# Nanobody mutations at a helical face of ribonuclease VapC

The nanobody covered a largely helical surface of ribonuclease VapC from a Spirochaetaceae bacterium, where nonpolar side chains lay among acidic and basic ones. All structures were models, and every statement about binding was a prediction drawn from them, not a measurement.

Target sequence: MIGIDTSFLVAFELKDHPSHDSARWVASENVDEGFALTSQVLAEFVHVVTDARRFDRPLTMSDALARATTWWNGRELTQVQPSAAAVSLFLTWMHVYGLGRKRLLDTMLAATYKANGISLVISSNWRDFALFPGMHPITI

Starting nanobody: QVQLVESGGGLVQPRGSLRLSCAASGFDVEFSEMSWYRQAPGKEREMVSTISGGSGETNYSDSVKGRFTISRDNAKNTVYLHMNSLKPEDTAVYYCNAEVALRFPWGQGTQVTVSS

The predicted pose of the binder on its target:
């Protein structure tokens, strides 16, 4: 079971993204492992791909939400959510590693996957996940 | 299981019309990018038309603009290709394709033959 982060979804879905082909290829190599997805990643994906400051031709809100809906309801996708254990782990990691405000969302995501028994995370930001014990990034 | 089944192909005279159907199962056409492609004997498969998930924005190849119309019926979970003013060069196997998260299903195709 492989946890998805936002950087992977953005690369996978945007045909003009520099890592588009790599994201699609790495996903195809790992399809039999199955993928996990959390609501935080969906919200971040929609926020990123609709941002006119980031893209010359951002997705419309309607098109971004359609893609998010397809991913959330996909048969190969396992929906996971933060538990009380995930929140406790997130707070412990923030404290133990002395992490700053820019690491809040990535640490919560990693803790959510870890608490759900998911140690593999597909991402372009592998260094952000490699810090956490028992987390193993798959680089796109 | 995600599947696409095309139908509606056949033999038609030049300047005739035909409607192709692509029935989808295992996902909602409303939220997925749906496409029609065609492949003539000895040629590469080429895009004919697309319809975006959500907004339903359409796009057409130059060779079919003004003659073909893509549409969808969300209640029937089906995408259509309305083909008018058909020409012998439109003779091909027509394929439906979707982008559904990690899956990119293709139908088996439906033959369209425009008599010369």
């Amino acid at each position: 079971m492989i946890g998805i982060d936002t950087s992977f979804l953005v690369a996978f879905e945007l045909k003009d993204h520099p890592s588009h082909d790599s994201a699609r290829w790495v996903a195809s190599e790992n399809v039999d492992e199955g993928f996990a997805l959390t609501s935080q990643v969906l919200a971040e994906f929609v926020h990123v791909v609709t941002d006119a400051r980031r893209f010359d031709r951002p997705l419309t809100m309607s098109d971004a939400l359609a893609r998010a809906t397809t991913w959330w309801n996909g048969r190969e996708l396992t929906q996971v959510q933060p538990s009380a254990a995930a929140v406790s782990l997130f707070l412990t990691w923030m404290h133990v590693y002395g992490l700053g405000r820019k690491r809040l969302l990535d640490t919560m995501l990693a803790a959510t996957y870890k608490a759900n028994g998911i140690s593999l995370v597909i991402s372009s930001n592998w260094r952000d996940f490699a810090l956490f014990p028992g987390m193993h990034p798959i680089t796109i | 299981q995600v599947q696409l089944v095309e139908s509606g192909g056949g033999l038609v005279q030049p300047r005739g019309s035909l409607r192709l159907s692509c029935a989808a199962s295992g996902f909602d056409v409303e939220f997925s990018e749906m496409s029609w492609y065609r492949q003539a004997p000895g040629k590469e498969r080429e895009m004919v038309s697309t319809i975006s998930g959500g907004s339903g924005e359409t796009n057409y190849s130059d060779s079919v603009k003004g003659r073909f119309t893509i549409s969808r019926d969300n209640a029937k979970n089906t995408v259509y290709l309305h083909m008018n003013s058909l020409k012998p060069e439109d003779t091909a196997v027509y394929y439906c394709n979707a982008e559904v998260a990690l899956r990119f299903p293709w139908g088996q195709g439906t033959q369209v033959t425009v008599s010369s």

Residues were numbered sequentially along each chain, without an antibody numbering scheme. Each mutant was built from the running best and compared with it. Residues belong to the nanobody unless assigned to the target.

## CDR3 and the target's aromatic residues

In the first mutant, L102->F replaced a CDR3 leucine that lay against target F12, F35 and W71. The modelled interaction got stronger, and this became the running best. F102 kept those partners, reached target I4, F8, L9, A27, E76 and L77, and formed a backbone hydrogen bond to target E76. The ring probably filled a hydrophobic pocket more completely, outweighing lost salt bridges to target K15.

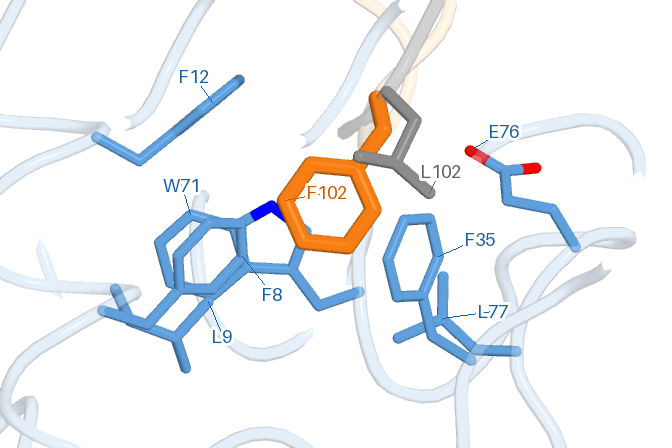
L102->F near target F12, F35 and W71, with the old side chain gray, the new one orange and target residues blue. Here and below, any dashes link polar atoms that lie close in one sampled model; only those that persist from model to model count as bonds in the text.

D28->E, V100->I and F102->I together altered a CDR1 residue without steady contacts, a CDR3 valine grazing target E76, and the pocket ring. The mutant came out behind in the prediction. I100 met target T70, but I102 lost target I4, F8, L9, A27 and L77, which suggested poorer filling of the pocket.

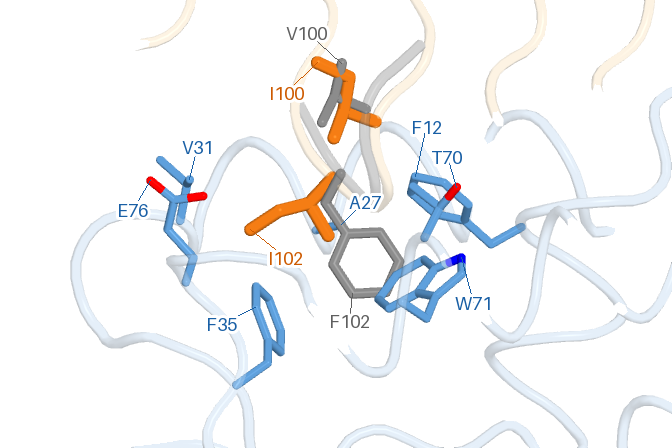
F102->I and V100->I near target F12, F35, T70 and W71.

## CDR1 and CDR2 along the target helix

G54->S added a side chain where CDR2 brushed target S62, D63 and A66. This was predicted to be severely damaging. No reliable pose emerged; the loop may have needed glycine's small size or backbone freedom.

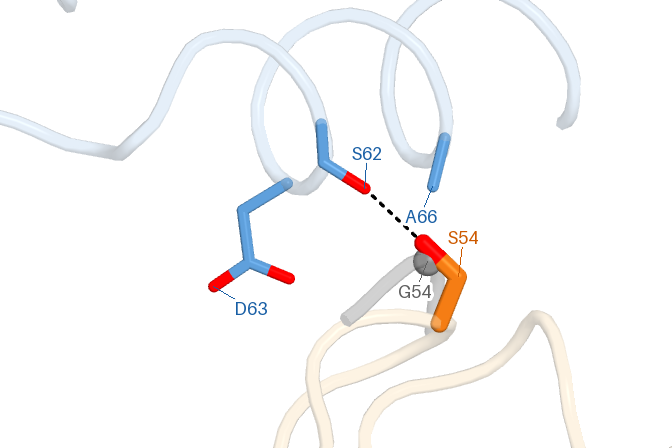
G54->S beside target S62, D63 and A66.

F31->L, S32->W and G54->V changed that glycine and two CDR1 residues: F31 rested on target A66 and T69, and S32 skimmed target T70. By the model, the mutant was far less likely to bind. It could not be placed confidently, and losing glycine may have been enough to explain that.

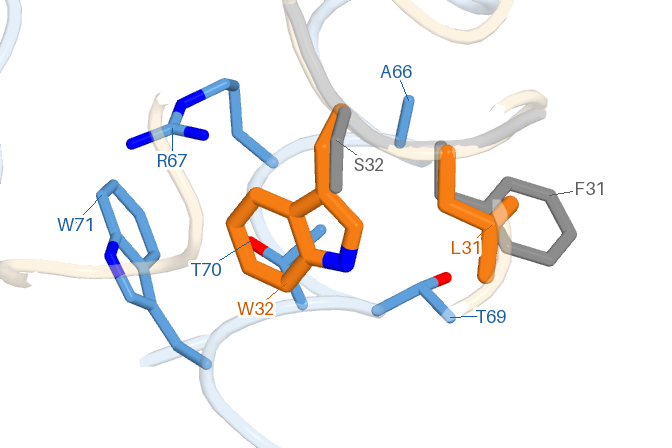
F31->L and S32->W near target A66, T69 and T70, overlaid on the earlier design's pose.

S52->T added a methyl group to a CDR2 serine in faint contact with target D63. The prediction hardly moved. Threonine made similarly faint contact, and S55 lost its backbone hydrogen bond to target S62. The mutation was not retained.

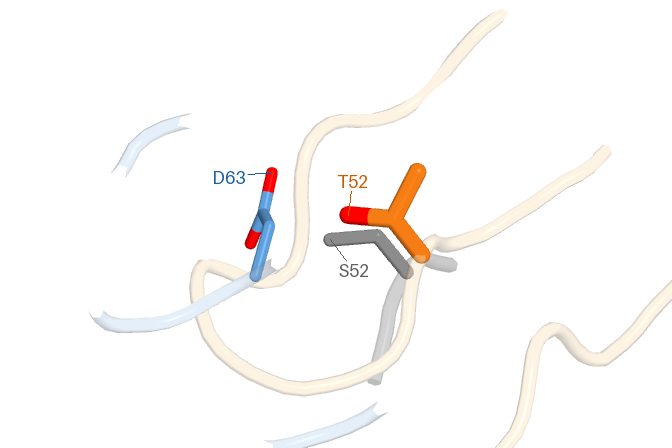
S52->T beside target D63.

F31->S, S32->R and G54->L revisited the residues facing the target helix from S62 to T70. The combination was expected to hurt greatly. The pose was uncertain, so blame could not be divided, although glycine had again been removed.

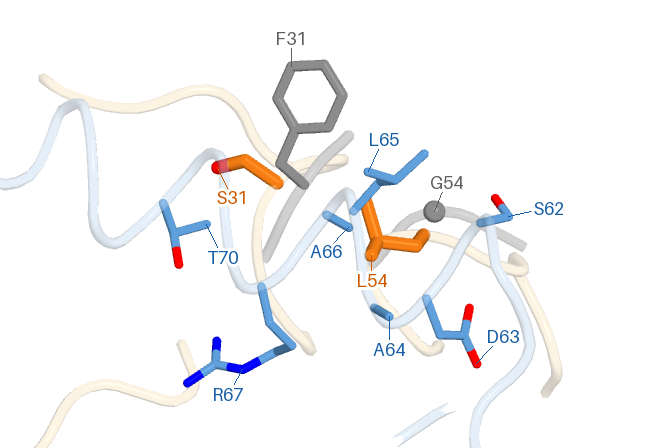
G54->L and F31->S near target D63, A66 and T70, overlaid on the earlier design's pose.

Alone, D28->E lengthened an acidic side chain that had no lasting target partner. It was predicted to be tolerated, without benefit. E28 also stayed clear of the target, and the running best was unchanged.

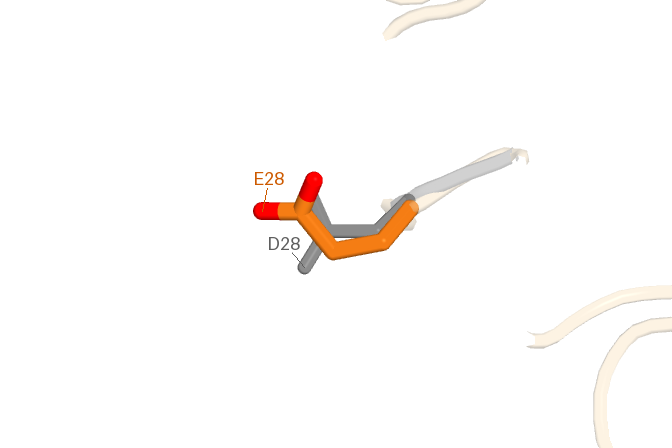
D28->E, with no target residue close enough to draw.

## The pocket and the contacts around it

S55->T, E99->S and F102->L touched separate sites. S55 had hydrogen-bonded to target S62 and D63, E99 in CDR3 had formed salt bridges with target R24 and R67, and F102 had occupied the pocket. The modelled interaction got much weaker. No dependable pose remained, perhaps because polar and nonpolar anchors were disturbed together.

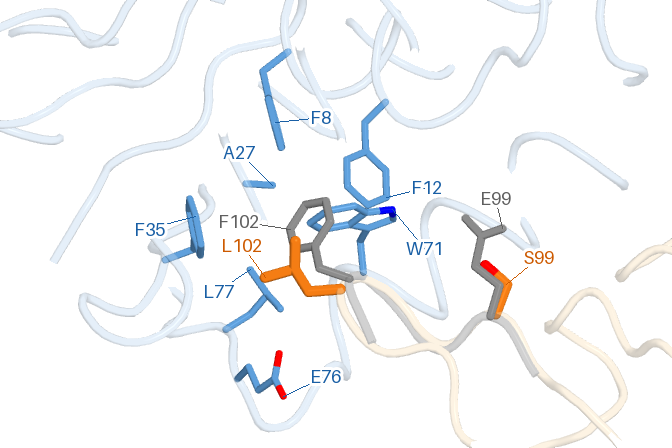
F102->L and E99->S, with target F12, F35 and W71.

The next mutant combined V29->I, at a CDR1 position without steady contacts, F31->Y, over target A66 and T69, and F102->I in the pocket. It fell behind in the prediction. Y31 kept its packing and gained a backbone hydrogen bond to target T70, but I102 again reached less of the pocket, the likeliest cost.

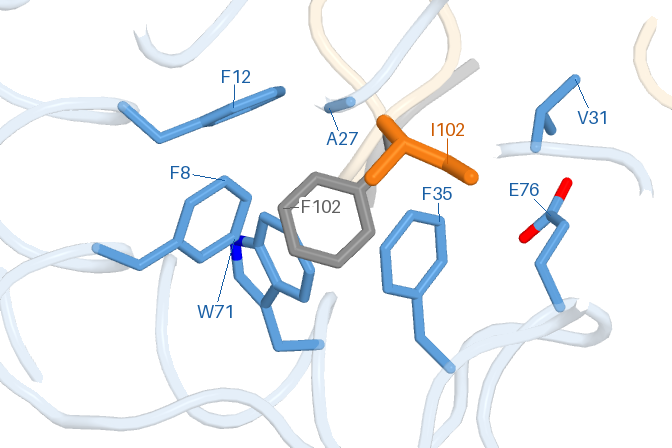
F102->I among target F12, V31, F35 and W71.

G54->Q, S55->M and F102->E replaced the glycine and serine beside target D63, along with the pocket ring. Binding became far less likely in the model. No pose was convincing. Burying a carboxylate is generally costly, but the CDR2 mutations could also have been responsible.

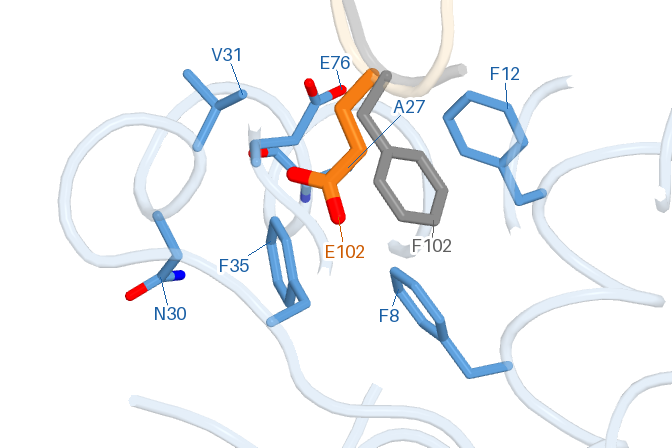
F102->E near target F12, F35 and E76, overlaid on the earlier design's pose.

F31->Y, E99->S and F102->T altered the contacts with target A66 and T69, the target arginines and the pocket, respectively. Heavy damage was predicted. Y31 kept its packing, but S99 formed no salt bridges. T102 hydrogen-bonded to target E76 yet packed against only target F35 and W71, and the polar bonds apparently could not offset the losses.

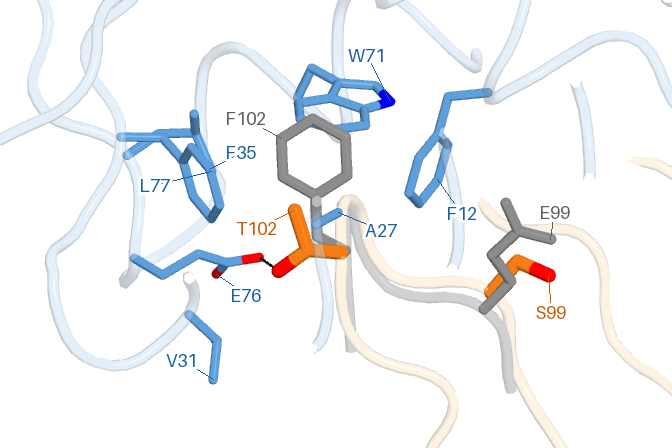
F102->T and E99->S, with target F35, W71 and E76.

V29->F put a ring at a position with no persistent target contact. The mutant came out level in the prediction and was not carried forward. F29 found no partner either, and the scattered gains and losses elsewhere seemed to cancel.

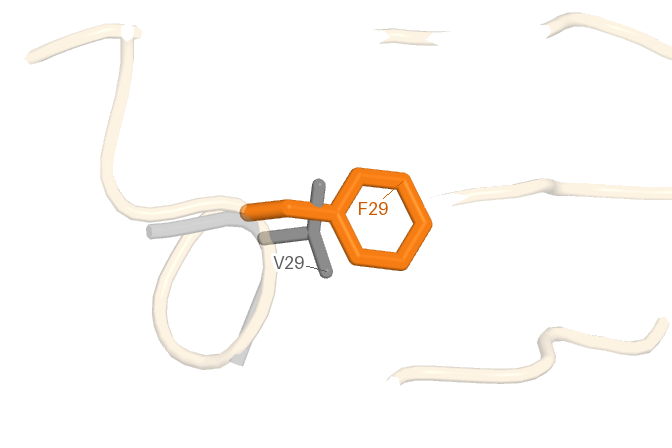
V29->F, with no target residue near enough to show.

S32->L, F102->M and R103->G changed the serine near target T70, the pocket ring, and a CDR3 arginine that lay against target V31 and formed salt bridges with target D32 and E76. The modelled interaction weakened sharply. Without a trustworthy pose, the simultaneous loss of ring and charge was only a plausible explanation.

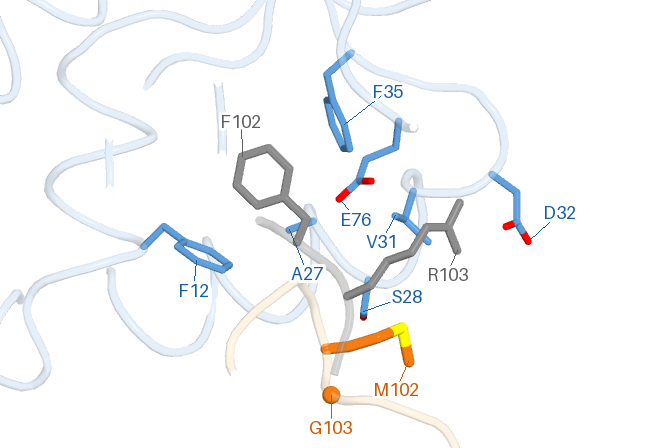
F102->M and R103->G near target D32, F35 and E76, overlaid on the earlier design's pose.

## Target D63 and the CDR3 site

S55->E replaced the serine hydrogen-bonded to target S62 and D63. It was expected to hurt badly. E55 gained packing against target T60 and S62 and a hydrogen bond to target T60, but kept only the backbone bond to target D63. A small hydroxyl probably suited that aspartate better than another negative charge.

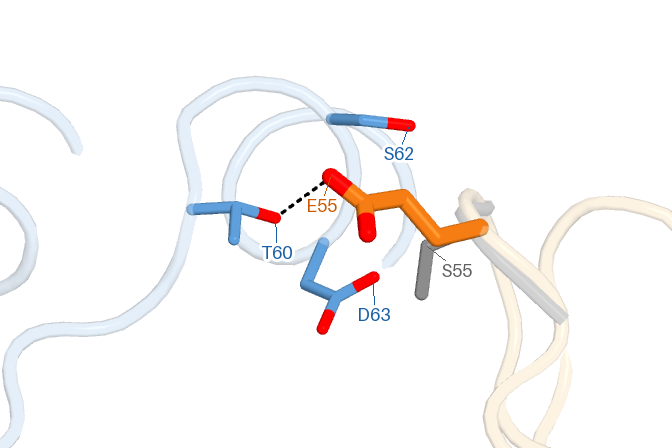
S55->E beside target T60, S62 and D63.

S32->T and S52->T enlarged serines lightly touching target T70 and D63, while F102->L restored the original pocket residue. This mutant finished far behind in the prediction. Both threonines remained marginal, and L102 retreated to target F12, F35 and W71. The smaller pocket contact probably contributed, though S32->T was never tested alone.

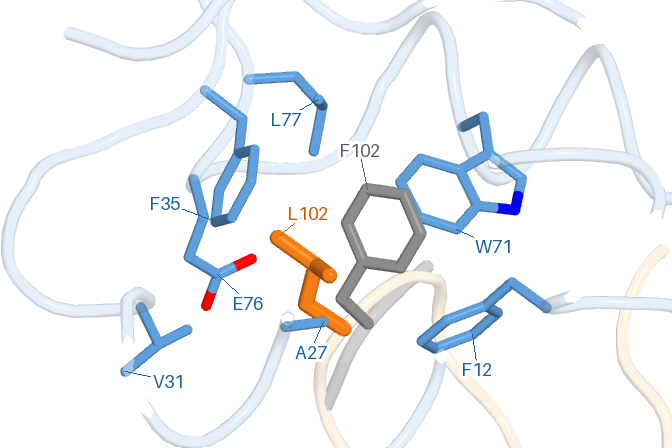
F102->L among target F12, F35 and W71.

S52->W, G54->P and F102->E changed two small residues near target D63 and the ring in the pocket. The model rated binding much less likely. The pose was unresolved; crowding, a stiffened loop and a charge at the pocket were all possible causes.

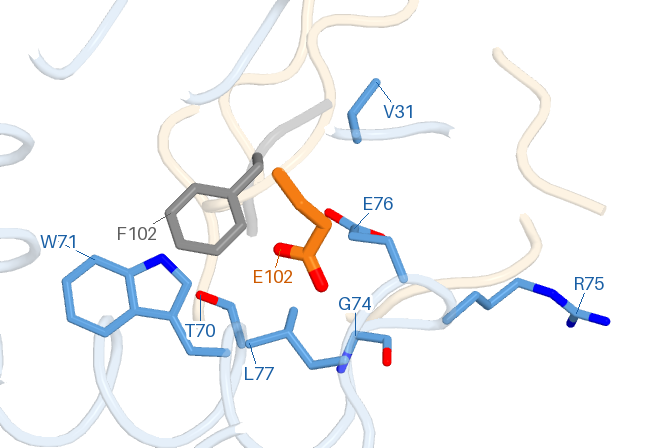
F102->E near target W71, R75 and E76, overlaid on the earlier design's pose.

V29->F, away from the target, and S52->T, near target D63, were joined by F104->E, which replaced a CDR3 ring lying against target F12 and R24. The combination was predicted to be advantageous and became the running best. E104 formed a salt bridge with target R24, T52 packed against and hydrogen-bonded to target D63, and the G54 backbone also bonded to that aspartate. V29->F and S52->T had each been neutral alone, which pointed toward the new charge pair, but F104->E was never isolated.

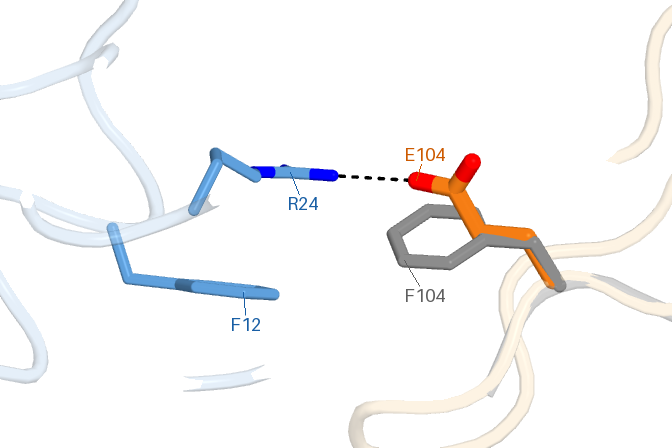
F104->E beside target F12 and R24.

On this background, F102->I alone replaced the ring spanning the pocket from target I4 to L77. The modelled interaction got weaker. I102 touched only target A27, V31, F35 and W71 and lost the backbone bond to target E76, supporting the inference that branched aliphatic side chains filled the site less well.

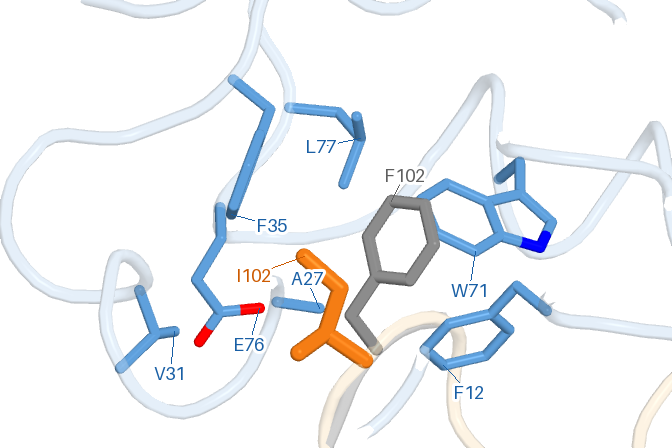
F102->I among target A27, V31, F35 and W71.

## The resulting interface

The overall best carried V29->F, S52->T, L102->F and F104->E. It came out far ahead of the starting nanobody in the prediction, with moderate confidence in its modelled interface.

Final nanobody: QVQLVESGGGLVQPRGSLRLSCAASGFDFEFSEMSWYRQAPGKEREMVSTITGGSGETNYSDSVKGRFTISRDNAKNTVYLHMNSLKPEDTAVYYCNAEVAFREPWGQGTQVTVSS

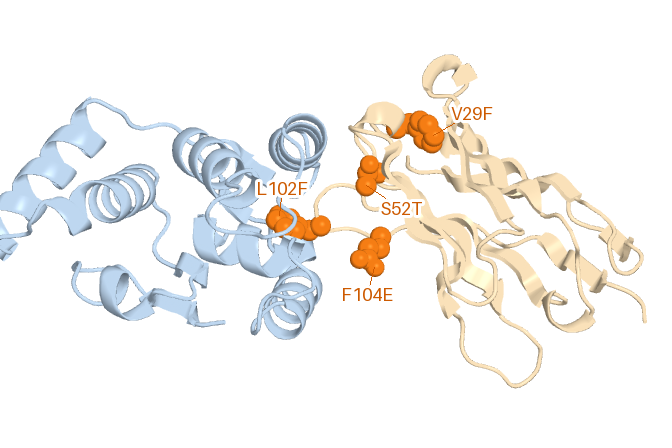
The final complex, with the target pale blue, the nanobody pale orange and side chains differing from the start as orange spheres.

## What the target favored

The predictions favored phenylalanine at nanobody position 102, in the pocket lined by target F8, F12, F35 and W71. Around it, the best design matched charges: E99 with target R24 and R67, R103 with target D32 and E76, and E104 with target R24. F31 covered target A66 and T69, although the separate value of these surrounding contacts was not established.

Near target D63, the predictions favored glycine at 54 and serine at 55, with serine or threonine at 52. The mutations tried alone at 28 and 29 made little difference. The changes to avoid, by the model, were any side chain tried at 54, an acid at 55, and aliphatic, polar or charged replacements for the ring at 102.